Mutating a Minibinder for a C-Type Lysozyme Inhibitor Domain Protein

The target is a C-type lysozyme inhibitor domain-containing protein from the bacterium Nitratireductor arenosus. Proteins of this family protect bacteria by blocking lysozyme, an enzyme that degrades the cell wall.

Target sequence: MADGSGADAGRASAPRGKATYRCDDGARMAVENRGASVIVTVDDSAPIILPASPADSRIRYGAPPYALLLDRNEALLMKSGAAPNTCRR

The site combines three kinds of surface. Target residues I59, L69, L76 and M78 offer nonpolar side chains, and P54, P64, P65 and P84 add firm, greasy patches. Charged groups sit among them: R60, R72 and K79 are positive, D71 is negative. Finally, the loop around S80, G81 and A82 exposes backbone groups that can hydrogen bond.

The binder is an 89-residue minibinder that meets this site with its first helix, three strands and the loop between strands 2 and 3.

Starting sequence: QSRKEILQDAADQAAEKALRELREKGYTRYRRIFADISRVEGSIVKGWLVAFDKDDKMVLRKEFSVNIDELEDAPDKFADKLVEIILAQ

Folding the sequences together gives this model.
Amino acid sequence: MADGSGADAGRASAPRGKATYRCDDGARMAVENRGASVIVTVDDSAPIILPASPADSRIRYGAPPYALLLDRNEALLMKSGAAPNTCRR
Amino acid sequence: QSRKEILQDAADQAAEKALRELREKGYTRYRRIFADISRVEGSIVKGWLVAFDKDDKMVLRKEFSVNIDELEDAPDKFADKLVEIILAQ
């Protein structure tokens, strides 16, 4: 019996809690990861709440016009009509 | 913006289909595939094809372009295009 997924390390990619990222376009992005959703604040903009999409994902959060993709200390923020923005913490 | 939501839904379905096709072909390294639209320029839809492996690492990030009619009217053809991009890596 092959159980190759027992040591799946998804735990290191985006733990719950707050993190601040610095983005390639110079913006600061604050992300509060609540598991099933994230709260995203870019610079002084109003916070936006993005649900996990698909709902069982912990690496993609989004509702049009936004998507946020998480990989460890890197996040890719996408907004319709704008270039994708790579952000790091 | 109803049109952009419809386009993103179609892209989501194509990405799900692409993942299924890869698995049917024996390519099982990818756990999640996303096709996130970034902009629409006339008849061309541009976005990012992003794939994650079983460890939730972003192992593929490629820009795609597709004719808006193909995305709306021929989603299976767009899914095949996504598979071709992935297999070319």

In the starting model, binder residues F34, V50 and F52 cover the target's I59 and L69, D36 forms a salt bridge with R60, and R61 reaches L76 and T86. Both the structures and the changes in binding are computed by a model that judges predicted interfaces; none is measured. Whether any of these proteins really binds is unknown. Each mutant is compared with the parent sequence, meaning the best design so far.

The first mutant carries K4L, R32Q and R39K. K4, on helix 1, has only marginal contact with the target's S80. R32, on strand 1, lies against I59, and R39, at the end of that strand, just reaches G81. The predicted effect of the three together is strongly positive, and the triple mutant becomes the parent sequence. L4 now rests against P64 and P65, and nearby Q8 also meets P64. Q32 keeps its contact with I59, while K39 has only a slight one with S80. A nonpolar side chain plausibly suits the two prolines better than a charged one, but the mutations are not separated, so none can be given the credit.

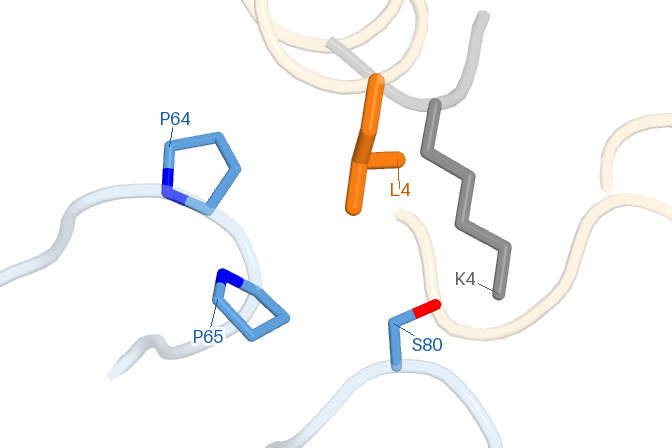
Close-up of K4L with the target's P64, P65 and S80; the old side chain is gray, the new one orange and the target's residues blue. These views use one predicted model apiece and draw its polar contacts as dashes; the discussion ignores those that don't recur across predictions.

The next mutation is M58Y, in the loop before strand 3. M58 holds D71 through a backbone hydrogen bond and covers D71 and L76 with its side chain. The mutant is strongly disfavored by the calculation, and the parent sequence stands. The model finds no definite placement for Y58, so there are no new contacts to read. Tyrosine's bulky ring may simply fit poorly where a slim, flexible side chain sat.

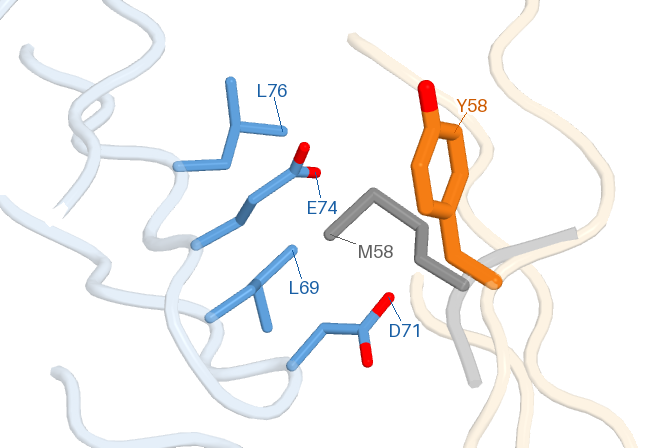
Close-up of M58Y, laid onto the earlier design's pose, with the target's L69, D71, E74 and L76.

Three mutations follow together: D12M on helix 1, K57Y in the loop and R61A on strand 3. D12 lies at the edge of contact with R60, and K57 is similarly peripheral to D71 and R72. R61 is more engaged, lying along L76 and hydrogen bonding to T86. The predicted effect is strongly negative, and the mutant is set aside. None of the three new residues has a dependable position. Alanine is too short to replace arginine's reach, which may contribute, but the other two changes could matter as much.

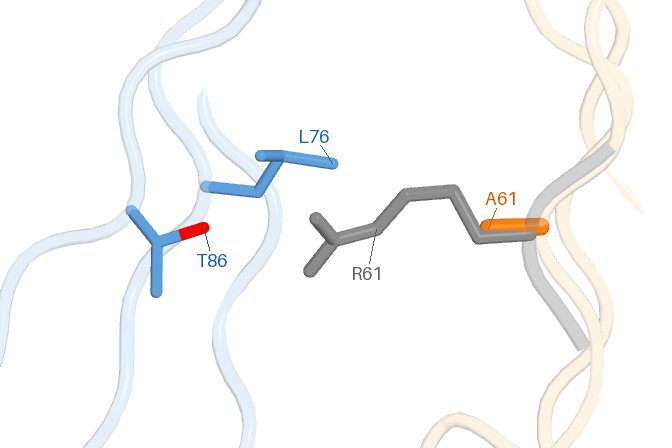
Close-up of R61A, laid onto the earlier design's pose, with the target's L76 and T86.

D36E is a conservative mutation in the middle of strand 1. D36 pairs with the target's R60 in a salt bridge and touches M78. The calculation favors the glutamate, by a clear margin though not a large one, and E36 enters the parent sequence. It keeps both the salt bridge and the contact with M78, while F52 loses its contact with L69. The contact list therefore does not show where the gain arises; glutamate's extra length may let the same charge sit more comfortably.

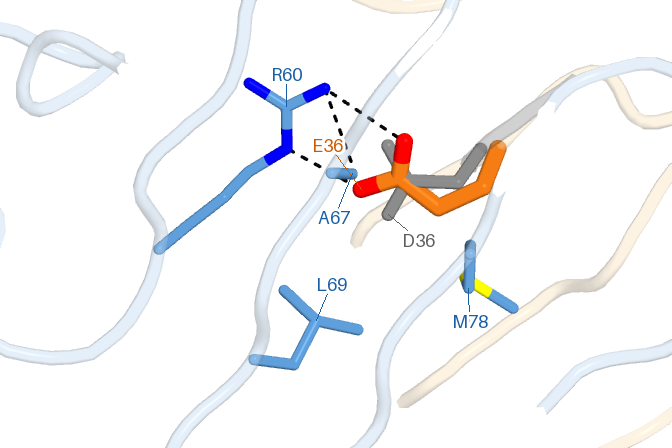
Close-up of D36E with the target's R60, A67, L69 and M78.

K57E reverses a charge in the loop. K57 lies against the target's R72, with binder residues D55 and D56 just before it. The predicted effect is strongly negative, and K57 stays. This is surprising from the contacts alone, because E57 gains a salt bridge with R72 and F52 gains contact with D71. One possible reason is that another negative charge is unwelcome in a loop that is already acidic and lies near the target's D71.

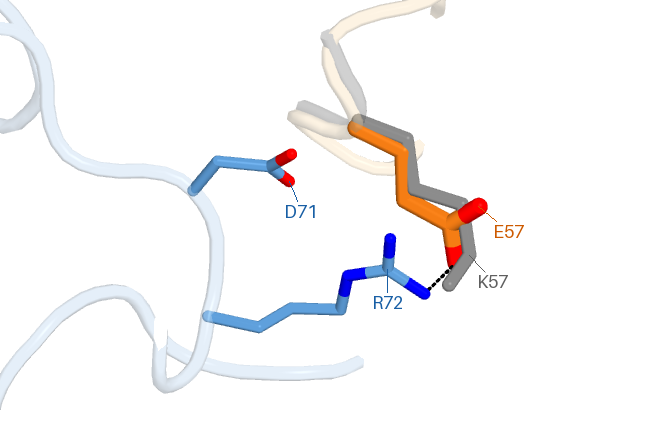
Close-up of K57E with the target's D71 and R72.

The next mutant combines Q8F, D56H and M58N. Q8 touches P64 from helix 1, D56 lies against I59, and M58 makes the D71 and L76 contacts already described. The combination is strongly disfavored by the calculation and is not carried forward. No new side chain settles into a reliable position. Asparagine gives up methionine's nonpolar surface beside L76, a likely cost, though the share of each mutation cannot be told apart.

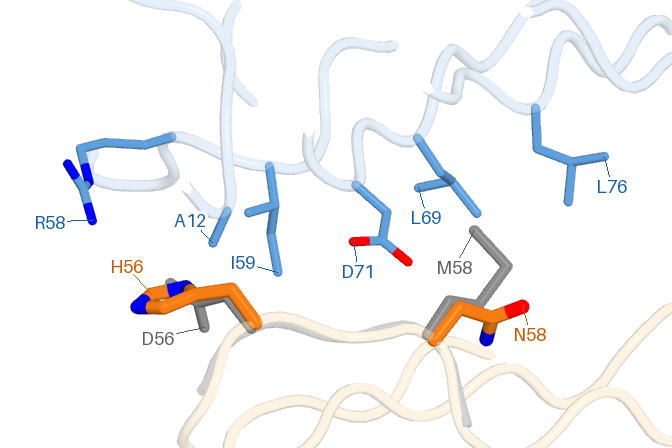
Close-up of D56H and M58N, laid onto the earlier design's pose, with the target's A12, R58, I59, L69, D71 and L76.

F34V tests the center of strand 1, where F34 spans the target's I59, R60 and L69. The predicted effect is strongly negative, so phenylalanine remains. V34 still meets R60 and L69 but no longer I59. Elsewhere, L4 loses P65, Q8 loses P64 and M58 loses its side-chain contact with D71. New contacts appear too, including a salt bridge between D56 and the target's R11, yet they do not compensate. Valine is smaller and lacks the aromatic ring, so it probably covers too little of the nonpolar surface.

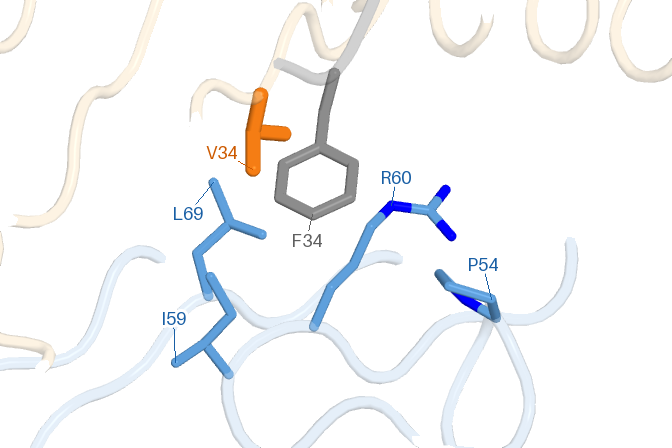
Close-up of F34V with the target's P54, I59, R60 and L69.

R61E isolates a position changed earlier in company. R61 lies along L76 and hydrogen bonds to T86. Its replacement by glutamate is strongly disfavored by the calculation, and the parent sequence is unchanged. The model gives E61 no settled position. Glutamate is shorter and carries the opposite charge, so it is a poor stand-in for arginine here.

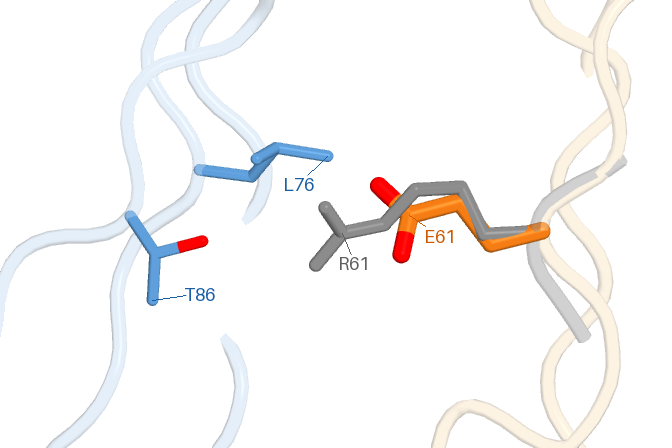
Close-up of R61E, laid onto the earlier design's pose, with the target's L76 and T86.

F34L returns to the contact with I59, R60 and L69, this time with a larger aliphatic side chain than valine. The predicted effect is again strongly negative, and F34 is retained. L34 has no dependable placement in the model. Since leucine is nonpolar and fairly large, the missing aromatic ring is the likeliest explanation.

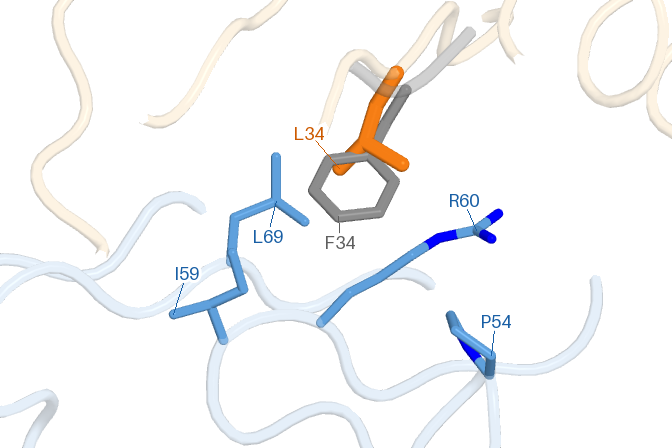
Close-up of F34L, laid beside the target's P54, I59, R60 and L69.

M58L is a milder change at the loop position that contacts D71 and L76. The predicted effect is neutral, and the parent sequence keeps its methionine. L58 retains the backbone hydrogen bond to D71 and still touches that residue, but its contact with L76 is gone. Leucine resembles methionine in size and polarity, which probably explains why so little changes.

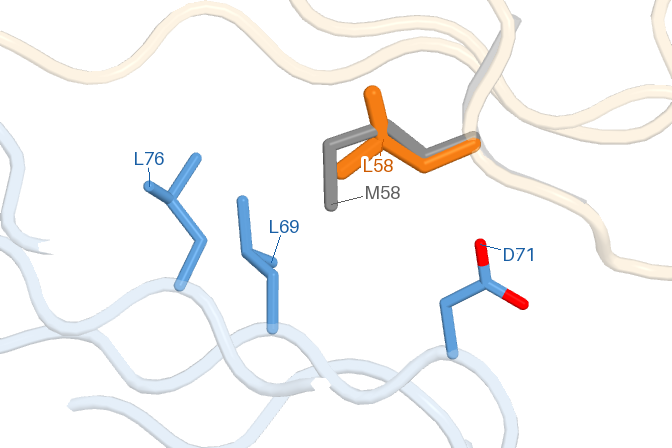
Close-up of M58L with the target's L69, D71 and L76.

Another triple mutant carries F34D, S38G and V50A. F34 makes its usual contacts, V50 covers L69 from strand 2, and S38 hydrogen bonds through its own backbone to S80 and G81. The calculation strongly disfavors the combination, which is dropped. None of the three new residues is placed reliably. Putting a charge at position 34 and trimming position 50 both remove nonpolar cover from the target, a plausible cause, but the effect of S38G cannot be separated from theirs.

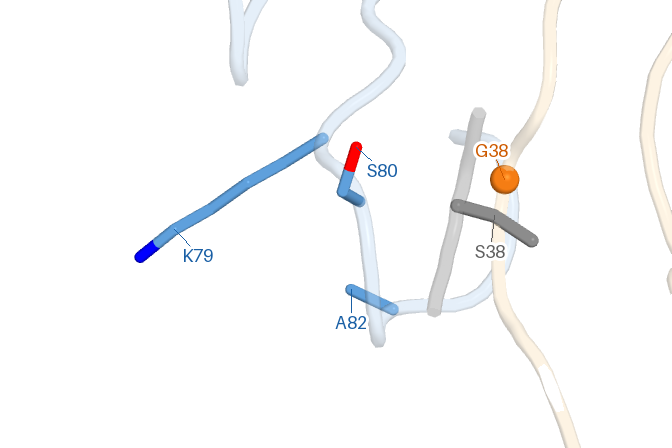
Close-up of S38G with the target's K79, S80 and A82.

L87K lies on the last helix, where L87 has no steady contact with the target. The predicted effect is neutral, and the leucine stays. K87 makes no steady contact either, which fits a position away from the interface.

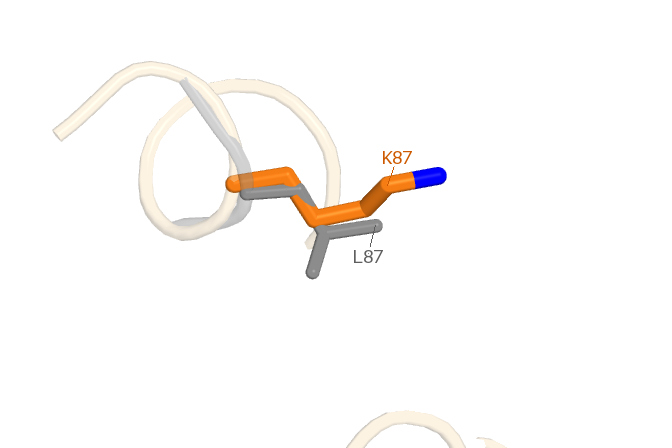
Close-up of L87K, with no target residue near enough to be drawn.

S38N revisits strand 1 by itself. S38 uses only backbone hydrogen bonds, to the target's S80 and G81. The predicted effect is positive, clearly but not dramatically, and N38 joins the parent sequence. Its backbone still pairs with that of G81, and its side chain now hydrogen bonds to the backbone of K79 and A82, although the bond to S80 is lost. Asparagine's longer, polar side chain probably reaches groups that serine cannot.

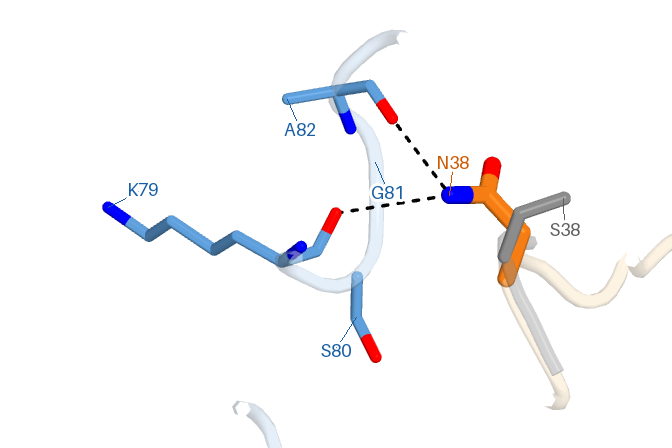
Close-up of S38N with the target's K79, S80, G81 and A82.

E36W replaces the charge that pairs with R60 and touches M78. The calculation finds no real difference, and E36 is kept. W36 spreads over A63, P64, P65, Y66, A67, M78 and K79, and binder residue D12 takes up a salt bridge with R60. Against this, L4 loses P65 and N38 gives up the backbone of K79 for that of G81. The broad aromatic contact seems roughly to offset the lost charge pair.

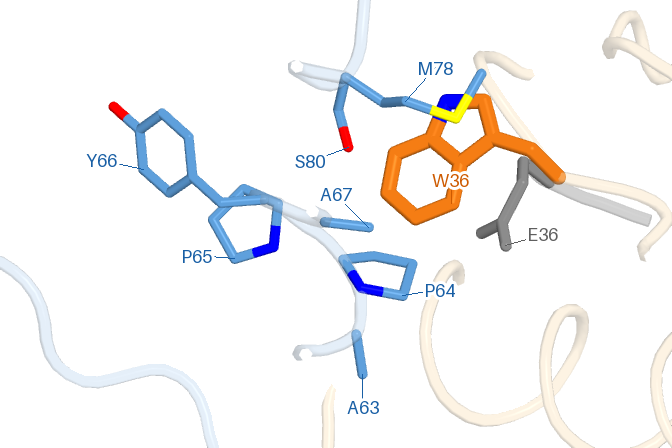
Close-up of E36W with the target's A63, P64, P65, Y66, A67, M78 and S80.

R61L asks whether nonpolar contact alone can serve at position 61, where arginine both covers L76 and hydrogen bonds to T86. The predicted effect is strongly negative, and R61 remains. L61 still lies against L76 but has no bond to T86; Q8 also loses P64, and N38 exchanges some of its hydrogen bonds. Contact with L76 is evidently not enough in the model, so arginine's polar, charged end probably matters.

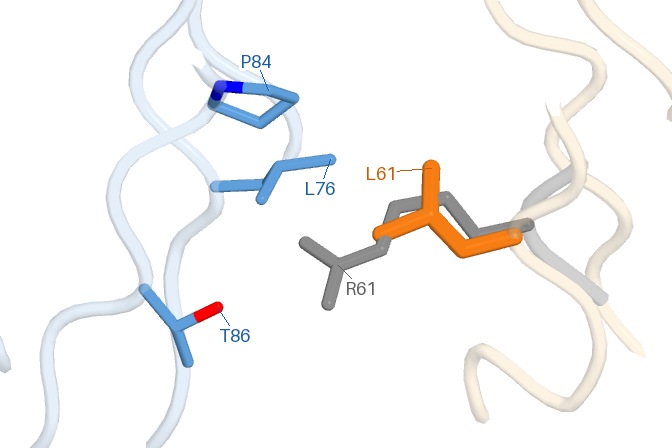
Close-up of R61L with the target's L76, P84 and T86.

K77E, on the last helix, changes a residue with no steady target contact. Its predicted effect is neutral, and the parent sequence stays as it is. E77 makes no steady contact either, so even a reversed charge appears to matter little here.

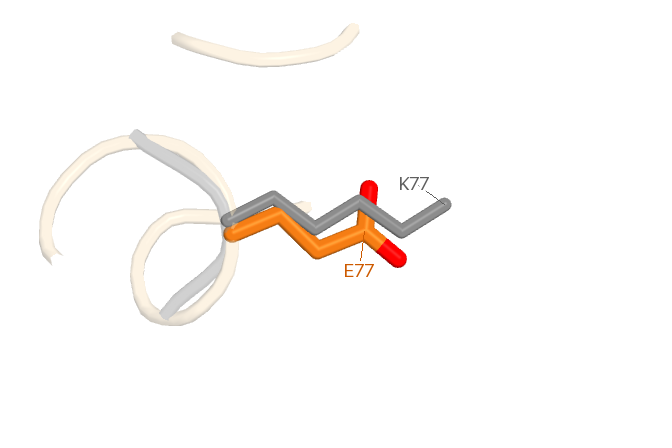
Close-up of K77E, with no target residue near enough to be drawn.

The best design overall is thus the parent sequence carrying K4L, R32Q, D36E, S38N and R39K, and it is predicted to be far better than the starting design.

Final sequence: QSRLEILQDAADQAAEKALRELREKGYTRYRQIFAEINKVEGSIVKGWLVAFDKDDKMVLRKEFSVNIDELEDAPDKFADKLVEIILAQ

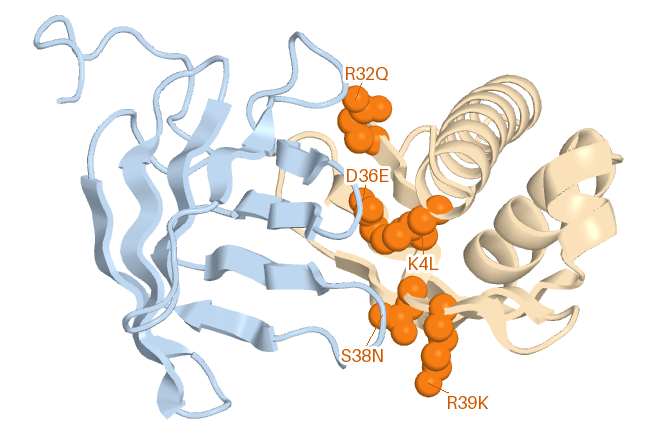
The whole final complex, with the target in pale blue, the binder in pale orange and the side chains that differ from the start as orange spheres.

For this target, the predictions favor a binder whose strands cover the nonpolar surface and whose polar groups meet specific partners. Position 34 calls for phenylalanine against I59, R60 and L69, since valine and leucine are both strongly disfavored. Position 61 calls for arginine, which joins contact with L76 to a hydrogen bond with T86; neither glutamate nor leucine replaces it. Position 58 accepts a flexible nonpolar side chain, methionine or leucine, but not tyrosine. At position 36 a glutamate paired with R60 does well, and tryptophan is predicted to do equally well by another route. Position 38 benefits from an asparagine that reaches the backbone of the 79–82 loop. Position 57 should not become negative, even with R72 close by.

Other lessons are less certain because the mutations came together. A leucine at position 4 beside P64 and P65 appears helpful, and V50 is probably best left as nonpolar cover for L69. The losses that included changes at positions 8, 12 and 56 cannot be assigned to any one of them. Positions 77 and 87, away from the interface, tolerate the changes tried but offer no predicted gain.